# Substitutions in a nanobody against an Amycolatopsis ester cyclase

The target was an ester cyclase from an unclassified Amycolatopsis.

Target sequence: MTPSEVHARLVELWTAGRFEEGLTYLDPDVVDHRGGTAGDHHGIDAWRAKWDEKADVAVTIEQNVADGEFSVNRYTSSGPGYAVTGMDMVRVRDGRVVEHWALMDVTARSAQLSARGT

Starting nanobody, numbered sequentially like the target: QVQLVESGGGSVQAGGSLRLSCAASGKTSSVLFYGWFRQAPGKEREGVAALVPDTGTTYYADSVKGRFTVSLDNAKNTVYLQMNSLKPEDTALYYCAAVAPKDGGDDPNNLEYYWGQGTQVTVSA

Structure prediction before any mutation:
């Protein structure tokens, strides 16, 4: 699988709540650069903890670019009352994510209202 | 980790006014959005108003635009909903919500809603 294919598969499995299957695409020593005050987190257990409390949110991939081992998604995360855009980057080796970076675009934040229930 | 406590609900006659308050505590500096939502019996929860703390940008549902005003007092970490010209169809349980990253990070896929317990608004004809 290419870095873009691994990246897209992670988003699909996360969106579907198929977390155990998604975790198979991670290197055991994966490094997760969460930004802000969250710092860096190591390993699959830290990543599982991030995913296990997934809120009722959706992701739309707006663009993907890839070069070498790296894949970058620009995306919109949205739910009732909000939308925020951001980017994440993965480094992929041997079909597994070894490193991840996340960044919110704080200047592109917006509010939205919908009739979606919980 | 954000805690929200609503107050100010009650009963009022049509044409009246109420002001709802939502006191926020915890990691309030990480909040991306505050929102007011409402749910009437037998209906889906709907968004009423939203506010972006960093810019002051506000949004309103069409059904309340021009009658309701959302605001934020940063010094008190309190979000207000001023409800004027109330109608019987505004009767609902009103909730305050905040959207923030769970760990204070920059991952939009790691966002969570924090909800208050709700405050009842009843508008009689």
């Amino acid at each position: 699988m290419t870095p873009s294919e691994v990246h897209a598969r992670l988003v699909e499995l996360w969106t579907a709540g198929r977390f155990e299957e998604g975790l198979t695409y991670l290197d055991p020593d994966v490094v997760d650069h969460r930004g802000g005050t969250a710092g860096d987190h190591h390993g699959i257990d830290a990543w599982r903890a991030k995913w296990d409390e997934k809120a009722d949110v959706a992701v739309t991939i707006e663009q993907n670019v890839a070069d070498g081992e790296f894949s970058v998604n620009r995306y919109t995360s949205s739910g009732p009352g909000y939308a925020v855009t951001g980017m994440d980057m993965v480094r992929v080796r041997d079909g597994r994510v070894v490193e991840h970076w996340a960044l919110m675009d704080v200047t592109a934040r917006s509010a939205q209202l919908s009739a979606r229930g919980t | 980790q954000v805690q929200l406590v609503e107050s100010g609900g009650g009963s009022v006659q049509a044409g009246g006014s109420l002001r709802l308050s939502c006191a926020a505590s915890g990691k309030t500096s990480s909040v991306l959005f505050y929102g007011w939502f409402r749910q009437a019996p037998g209906k889906e929860r709907e968004g009423v108003a939203a506010l972006v703390p960093d810019t002051g940008t506000t949004y309103y549902a069409d059904s309340v635009k021009g009658r309701f005003t959302v605001s934020l007092d940063n010094a008190k970490n309190t979000v207000y909903l001023q409800m004027n010209s109330l109608k019987p169809e505004d009767t609902a349980l009103y909730y305050c919500a905040a959207v923030a990253p769970k760990d204070g990070g920059d991952d939009p896929n790691n966002l969570e809603y924090y909800w208050g317990q709700g405050t009842q608004v009843t508008v009689s004809a």

Nothing was measured in the laboratory; all structures and outcomes are computational predictions.

## 1. Binder positions 33 and 106

The first design changed phenylalanine 33 to tryptophan in CDR1 and aspartate 106 to threonine in CDR3. Phe33 had packed against target Tyr82 and Arg109 to Ala111, while Asp106 had made backbone hydrogen bonds with target Arg34, Leu103 and Met104.

The pair ranked far worse than the starting nanobody, which remained the current lead. No reliable complex was predicted, so neither substitution could be singled out.

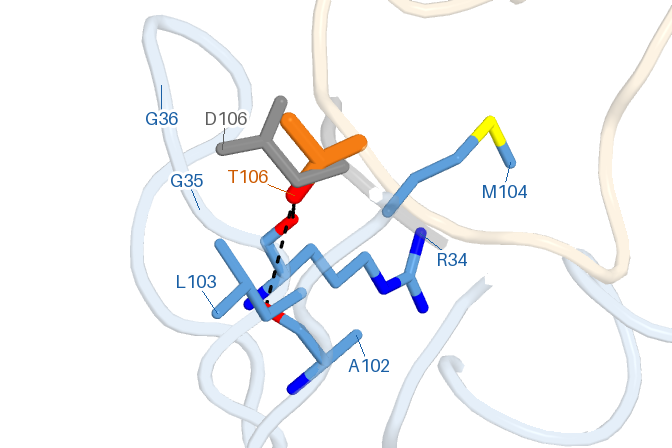
Aspartate 106 to threonine near target Arg34, Leu103 and Met104, with the old side chain gray, the new one orange and target residues blue. In every panel, a dashed line is a polar contact in that particular model; a bond that most other predictions lack is treated as absent in the text.

## 2. Binder positions 54, 103 and 113

Aspartate 54 to methionine in CDR2 was combined with aspartate 103 to threonine and tyrosine 113 to arginine in CDR3. The aspartates had formed salt bridges with target Arg109 and Arg34, respectively, and Tyr113 had rested on target Pro80 and Tyr82.

Predicted affinity fell sharply, and the substitutions were discarded. The binder's placement was uncertain, but removing two charge pairs while adding a positive charge may have been costly near these target arginines.

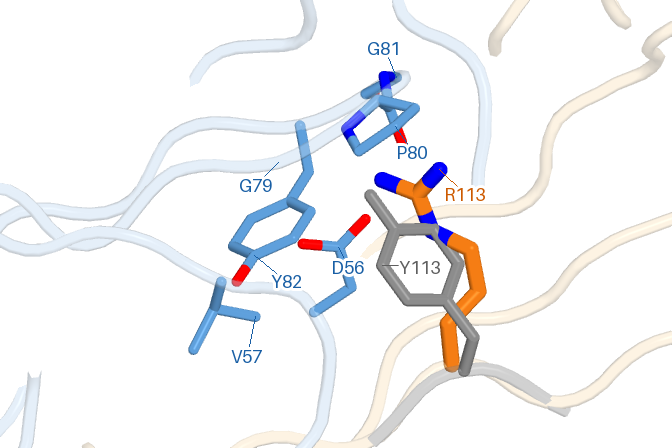
Tyrosine 113 to arginine, overlaid on the earlier pose, near target Pro80 and Tyr82.

## 3. Binder positions 106, 109 and 113

This design changed aspartate 106 to threonine, asparagine 109 to valine and tyrosine 113 to threonine. Asp106 had bonded to the target backbone, Asn109 had contacted target Trp14 and Tyr75, and Tyr113 had lain against target Pro80 and Tyr82.

It ranked far better and became the current lead. Thr106 kept the backbone bonds to target Arg34 and Met104 and gained one to Ala102. Val109 packed on target Trp14, and Thr113 only grazed the surface, while framework Trp115 reached target Pro80. Removing a charge and placing a nonpolar group against Trp14 may have helped, although the individual contributions were not separated.

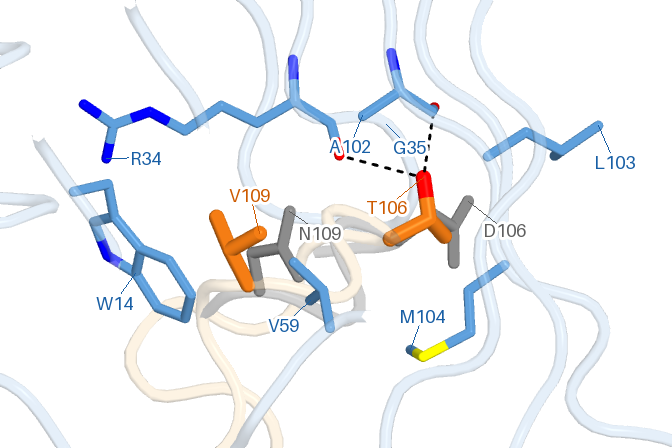
Aspartate 106 to threonine and asparagine 109 to valine, with target Trp14, Arg34, Ala102 and Met104.

## 4. Binder positions 106, 109 and 113

Threonine 106 to tyrosine accompanied valine 109 to asparagine and threonine 113 to tyrosine. Thr106 had bonded to target Arg34, Ala102 and Met104, Val109 had touched target Trp14, and Thr113 had made little contact.

The result ranked far below the current lead. Tyr106 retained hydrogen bonding only to target Arg34, and Asn109 lay against target Trp14, Lys50 and Trp51. Tyr113 regained target Pro80, but binder Trp115 lost it. The bulky ring at 106 may have disturbed the backbone pairing.

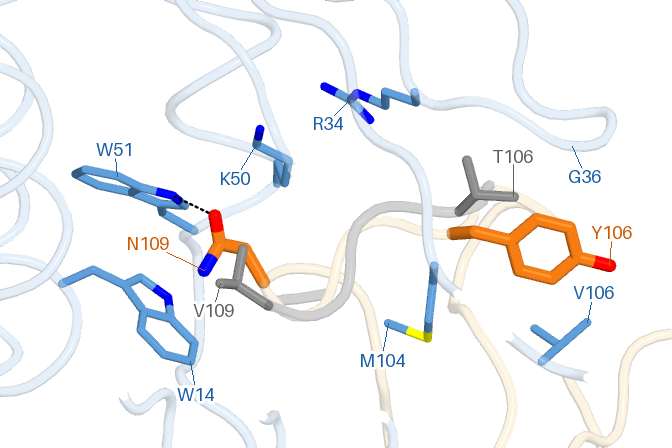
Threonine 106 to tyrosine and valine 109 to asparagine, with target Trp14, Arg34, Trp51 and Met104.

## 5. Binder positions 104 and 109

The substitutions were glycine 104 to asparagine and valine 109 to tyrosine, both in CDR3. Gly104 had hydrogen-bonded through its backbone to target Thr37, and Val109 had packed on target Trp14.

There was a large fall in predicted affinity, and neither was kept. Asn104 preserved the bonds to Thr37, while Tyr109 reached target Trp51, His100 and Asp88 as well as Trp14. However, binder Thr106 lost its backbone bond to target Met104, suggesting that the added bulk shifted the loop.

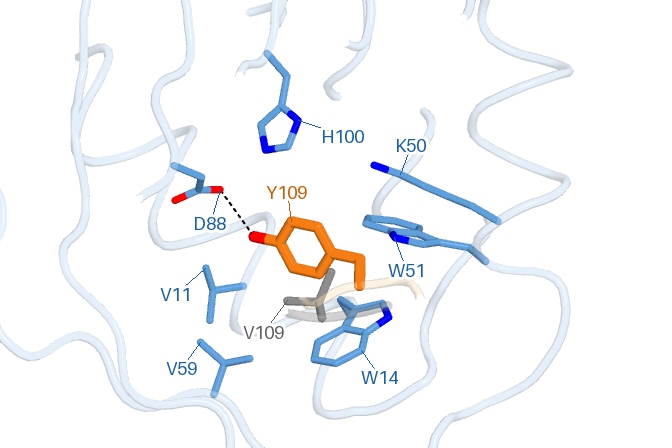
Valine 109 to tyrosine among target Trp14, Trp51, Asp88 and His100.

## 6. Binder positions 32, 33 and 105

Leucine 32 to valine and phenylalanine 33 to tyrosine in CDR1 were joined by glycine 105 to proline in CDR3. Leu32 had contacted target Val106 and Arg109, Phe33 had met target Gly81, Tyr82 and Ala111, and Gly105 had skimmed the target loop around Gly35.

This design ranked far worse than the current lead and gave no dependable structure. Proline may have restricted the backbone beside binder Thr106, though the CDR1 changes could also have been responsible.

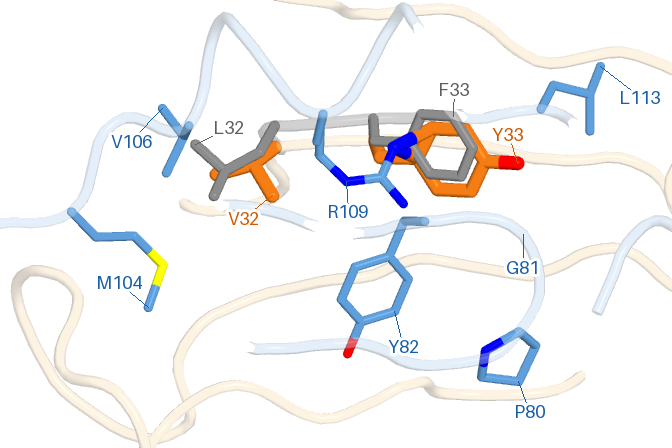
Phenylalanine 33 to tyrosine and leucine 32 to valine, near target Tyr82, Val106 and Arg109.

## 7. Binder positions 52, 104 and 113

Valine 52 to isoleucine in CDR2 was tested with glycine 104 to threonine and threonine 113 to tyrosine. Val52 and Thr113 had only brushed the target, whereas Gly104 had bonded to target Thr37.

The current lead stood, as predicted affinity dropped steeply. No trustworthy pose emerged. A branched residue at 104 might not adopt the backbone shape that glycine allowed, but its effect was not isolated.

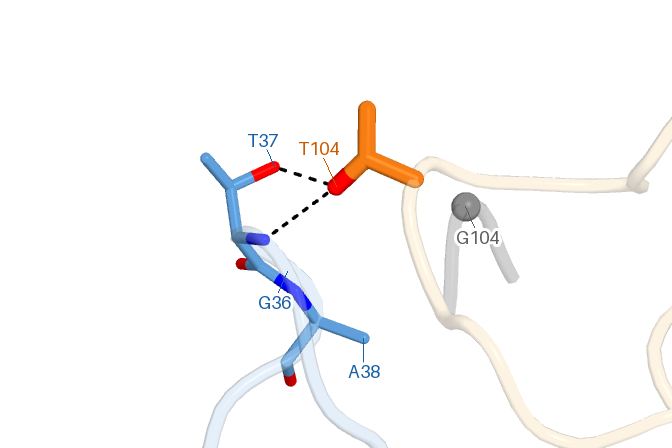
Glycine 104 to threonine beside target Gly36, Thr37 and Ala38.

## 8. Binder positions 107 and 109

Here CDR3 carried aspartate 107 to serine and valine 109 to aspartate. Asp107 had formed a salt bridge with target Lys50, despite lying near target Asp32, and Val109 had contacted target Trp14.

The combination ranked far worse and was dropped. Ser107 made little contact, while Asp109 took over the Lys50 salt bridge and hydrogen-bonded to target Trp51. Relocating the charge plausibly carried a cost, since a carboxylate beside tryptophan rings must shed some of its water.

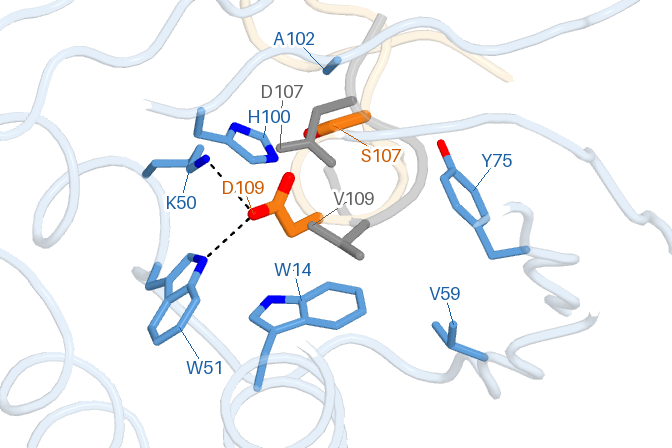
Valine 109 to aspartate and aspartate 107 to serine, with target Trp14, Lys50 and Trp51.

## 9. Binder position 33

The only substitution was phenylalanine 33 to tryptophan. In the current lead, Phe33 had packed against target Gly81, Tyr82 and Ala111.

Predicted affinity rose, and Trp33 was carried forward. It kept Gly81 and Tyr82 and exchanged Ala111 for Ala108, so the larger ring probably fitted this patch more fully. Design 1 had also contained both Trp33 and Thr106, which suggests that their value depended on the residues at binder positions 109 and 113.

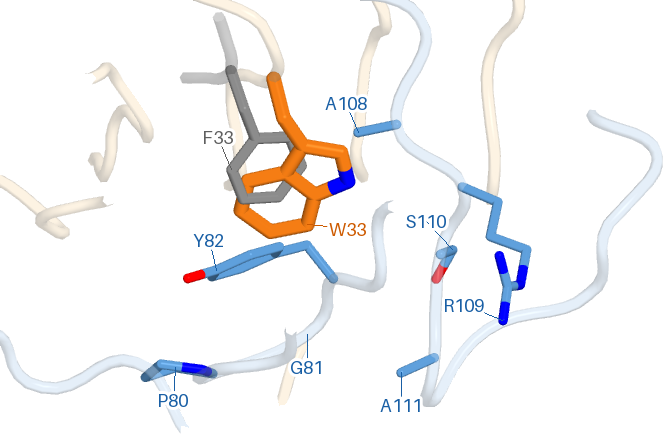
Phenylalanine 33 to tryptophan near target Gly81, Tyr82, Ala108 and Ala111.

## 10. Binder positions 55 and 112

Threonine 55 to arginine in CDR2 was paired with glutamate 112 to asparagine in CDR3. Thr55 had packed on target Thr107, and Glu112 had sat close to the like charge of target Asp56.

The design ranked better and replaced the current lead. Arg55 scarcely reached Thr107, whereas Asn112 hydrogen-bonded to the backbone of Asp56. Exchanging repulsion for a hydrogen bond was a plausible explanation, although neither substitution was tested alone.

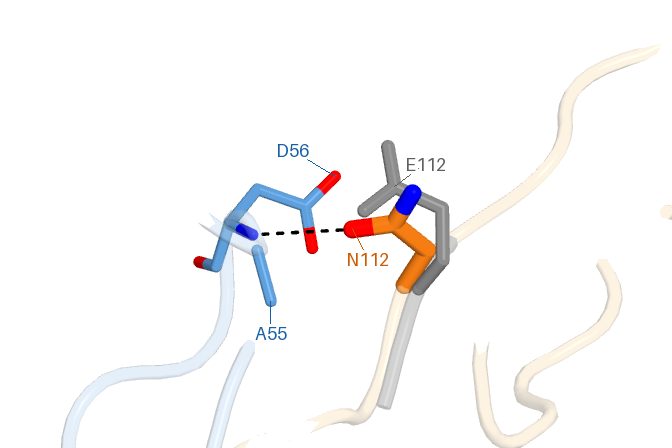
Glutamate 112 to asparagine beside target Ala55 and Asp56.

## 11. Binder position 101

This design changed proline 101 to glutamate in CDR3. Pro101 had made only glancing contact with target Met104.

It ranked far worse, so proline stayed. Glu101 hardly touched the target either, but binder Lys102 lost its bond to target Glu53, and binder Leu32 and Trp33 lost packing. The rigid proline may have held the loop in shape.

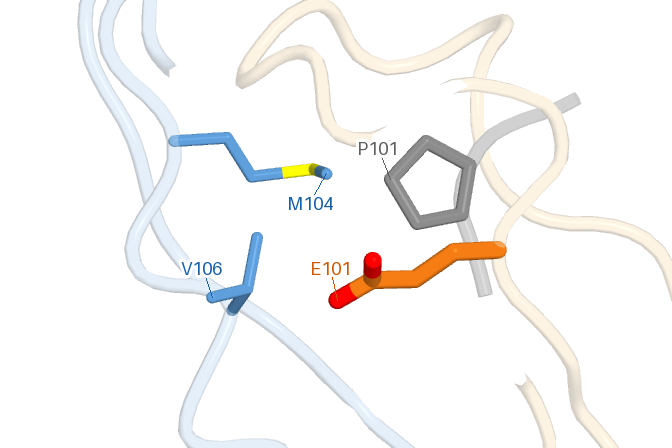
Proline 101 to glutamate near target Met104 and Val106.

## 12. Binder position 104

Glycine 104 to leucine was tested alone. Gly104 had made backbone hydrogen bonds with target Thr37.

Predicted affinity fell well below that of the current lead. Leu104 packed on Thr37 but retained only the backbone-to-backbone bond, and binder Asp103 lost contact with target Ala38. Together with the asparagine and threonine variants, this suggested that the turn needed glycine's small size or flexibility.

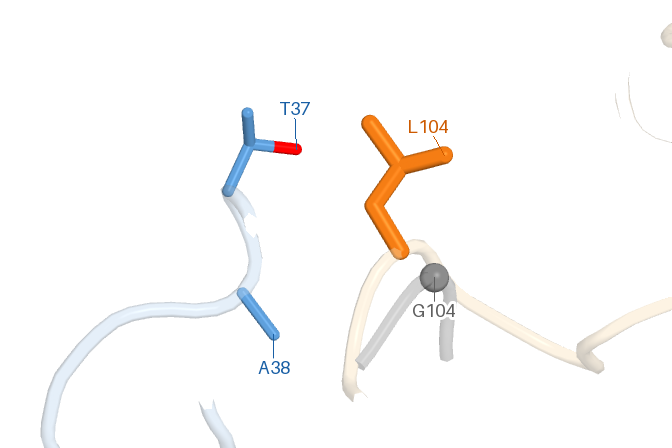
Glycine 104 to leucine beside target Thr37 and Ala38.

## 13. Binder position 102

The next substitution was lysine 102 to tryptophan in CDR3. Lys102 had hydrogen-bonded to the backbone of target Lys50 and Glu53 and packed on target Ala55.

A far worse ranking left the current lead in place. Trp102 lay against Lys50 and Glu53 without those bonds. Ring packing apparently could not replace an amino group donating to backbone carbonyls.

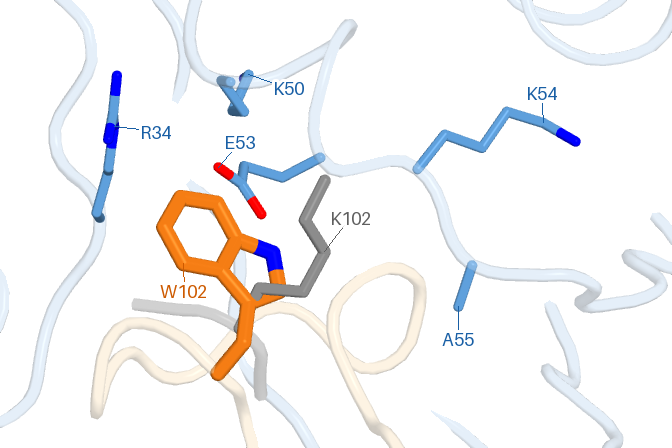
Lysine 102 to tryptophan near target Lys50, Glu53 and Ala55.

## 14. Binder positions 106 and 109

Threonine 106 to aspartate and valine 109 to asparagine restored two starting residues. Thr106 had bonded to target Arg34 and Ala102 to Met104, and Val109 had packed on target Trp14.

Predicted affinity fell heavily, and both were rejected. The complex could not be modelled reliably. This supported the value of Thr106 and Val109 as a pair, without showing which mattered more.

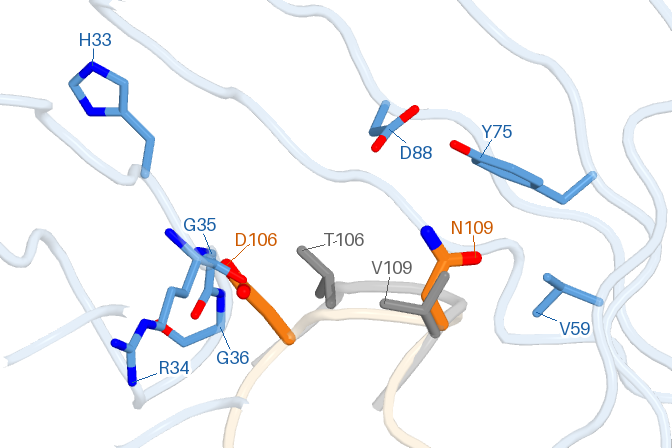
Threonine 106 to aspartate and valine 109 to asparagine, overlaid on the earlier pose, near target Arg34 and Tyr75.

## 15. Binder positions 106 and 112

This design combined threonine 106 to tyrosine with asparagine 112 to threonine. Thr106 had paired with the target strand at Leu103, and Asn112 had bonded to the backbone of target Asp56.

It ranked far worse than the current lead, with no credible pose. As in design 4, tyrosine may have been too large at 106, though the change at 112 could have contributed.

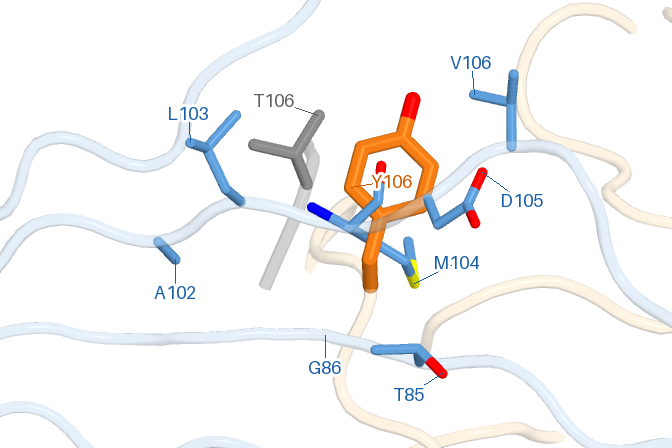
Threonine 106 to tyrosine, overlaid on the earlier pose, beside target Ala102, Leu103 and Met104.

## 16. Binder positions 106, 107 and 108

The substitutions were threonine 106 to glutamine, aspartate 107 to tyrosine and proline 108 to phenylalanine. Thr106 had bonded to the target backbone, Asp107 had paired with target Lys50, and Pro108 had contacted target Tyr75, Ser77 and Gly86.

Predicted affinity dropped greatly, and none was retained. The binding geometry was unresolved, but three larger residues probably crowded the site, and the charge partner for Lys50 was gone.

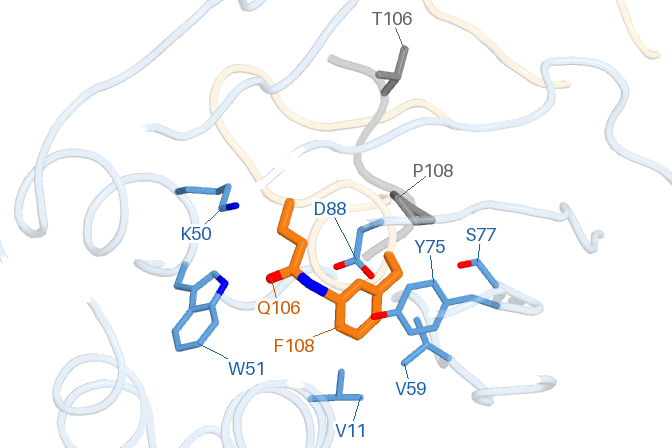
Threonine 106 to glutamine and proline 108 to phenylalanine, overlaid on the earlier pose, near target Lys50, Tyr75 and Ser77.

## 17. Binder position 102

Lysine 102 to glycine removed a side chain that had bonded to the backbone of target Lys50 and Glu53.

The design ranked far worse than the current lead. Gly102 made no consistent target contact. As both tryptophan and glycine lost these hydrogen bonds, lysine's reach and amino group probably accounted for its advantage.

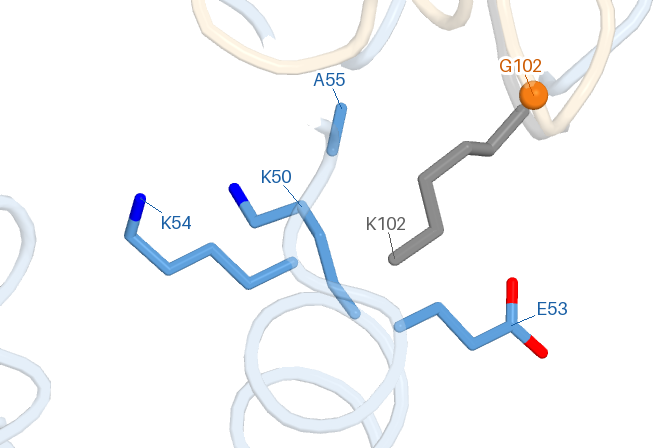
Lysine 102 to glycine near target Lys50, Glu53 and Ala55.

## What the predictions favored

Design 10 was the best overall and ranked far better than the start, carrying Trp33, Arg55, Thr106, Val109, Asn112 and Thr113.

Final sequence: QVQLVESGGGSVQAGGSLRLSCAASGKTSSVLWYGWFRQAPGKEREGVAALVPDRGTTYYADSVKGRFTVSLDNAKNTVYLQMNSLKPEDTALYYCAAVAPKDGGTDPVNLNTYWGQGTQVTVSA

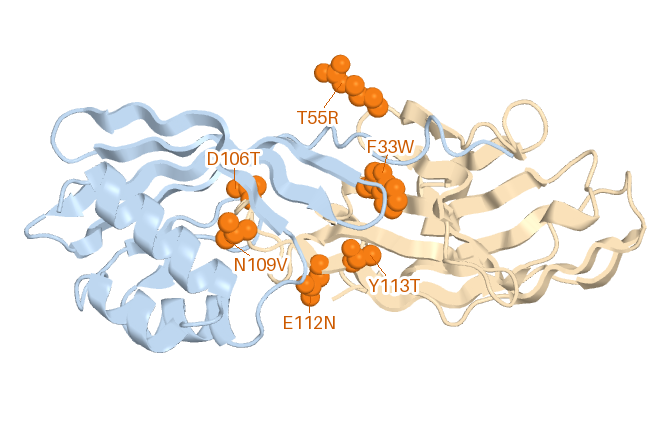
The final complex, with the target pale blue, the binder pale orange and side chains differing from the start as orange spheres.

CDR3 carried most of the modelled interface. The predictions favored compact residues at its center: Thr106 pairing with the backbone of target Arg34 and Ala102 to Met104, and nonpolar Val109 against target Trp14, although these were only supported jointly. Single substitutions supported a rigid Pro101, a hydrogen-bonding Lys102, a flexible Gly104 beside target Thr37, and a large aromatic Trp33 against target Tyr82. Binder Asp103 and Asp107 retained salt bridges with target Arg34 and Lys50, and neutral Asn112 appeared to suit acidic target Asp56.

The predictions argued against adding a side chain at binder position 104 or replacing Pro101 or Lys102. Less certainly, they disfavored bulk at 106 to 109 and negative charge at 109 or 112. New side-chain contacts generally did not make up for lost hydrogen bonds to the target backbone.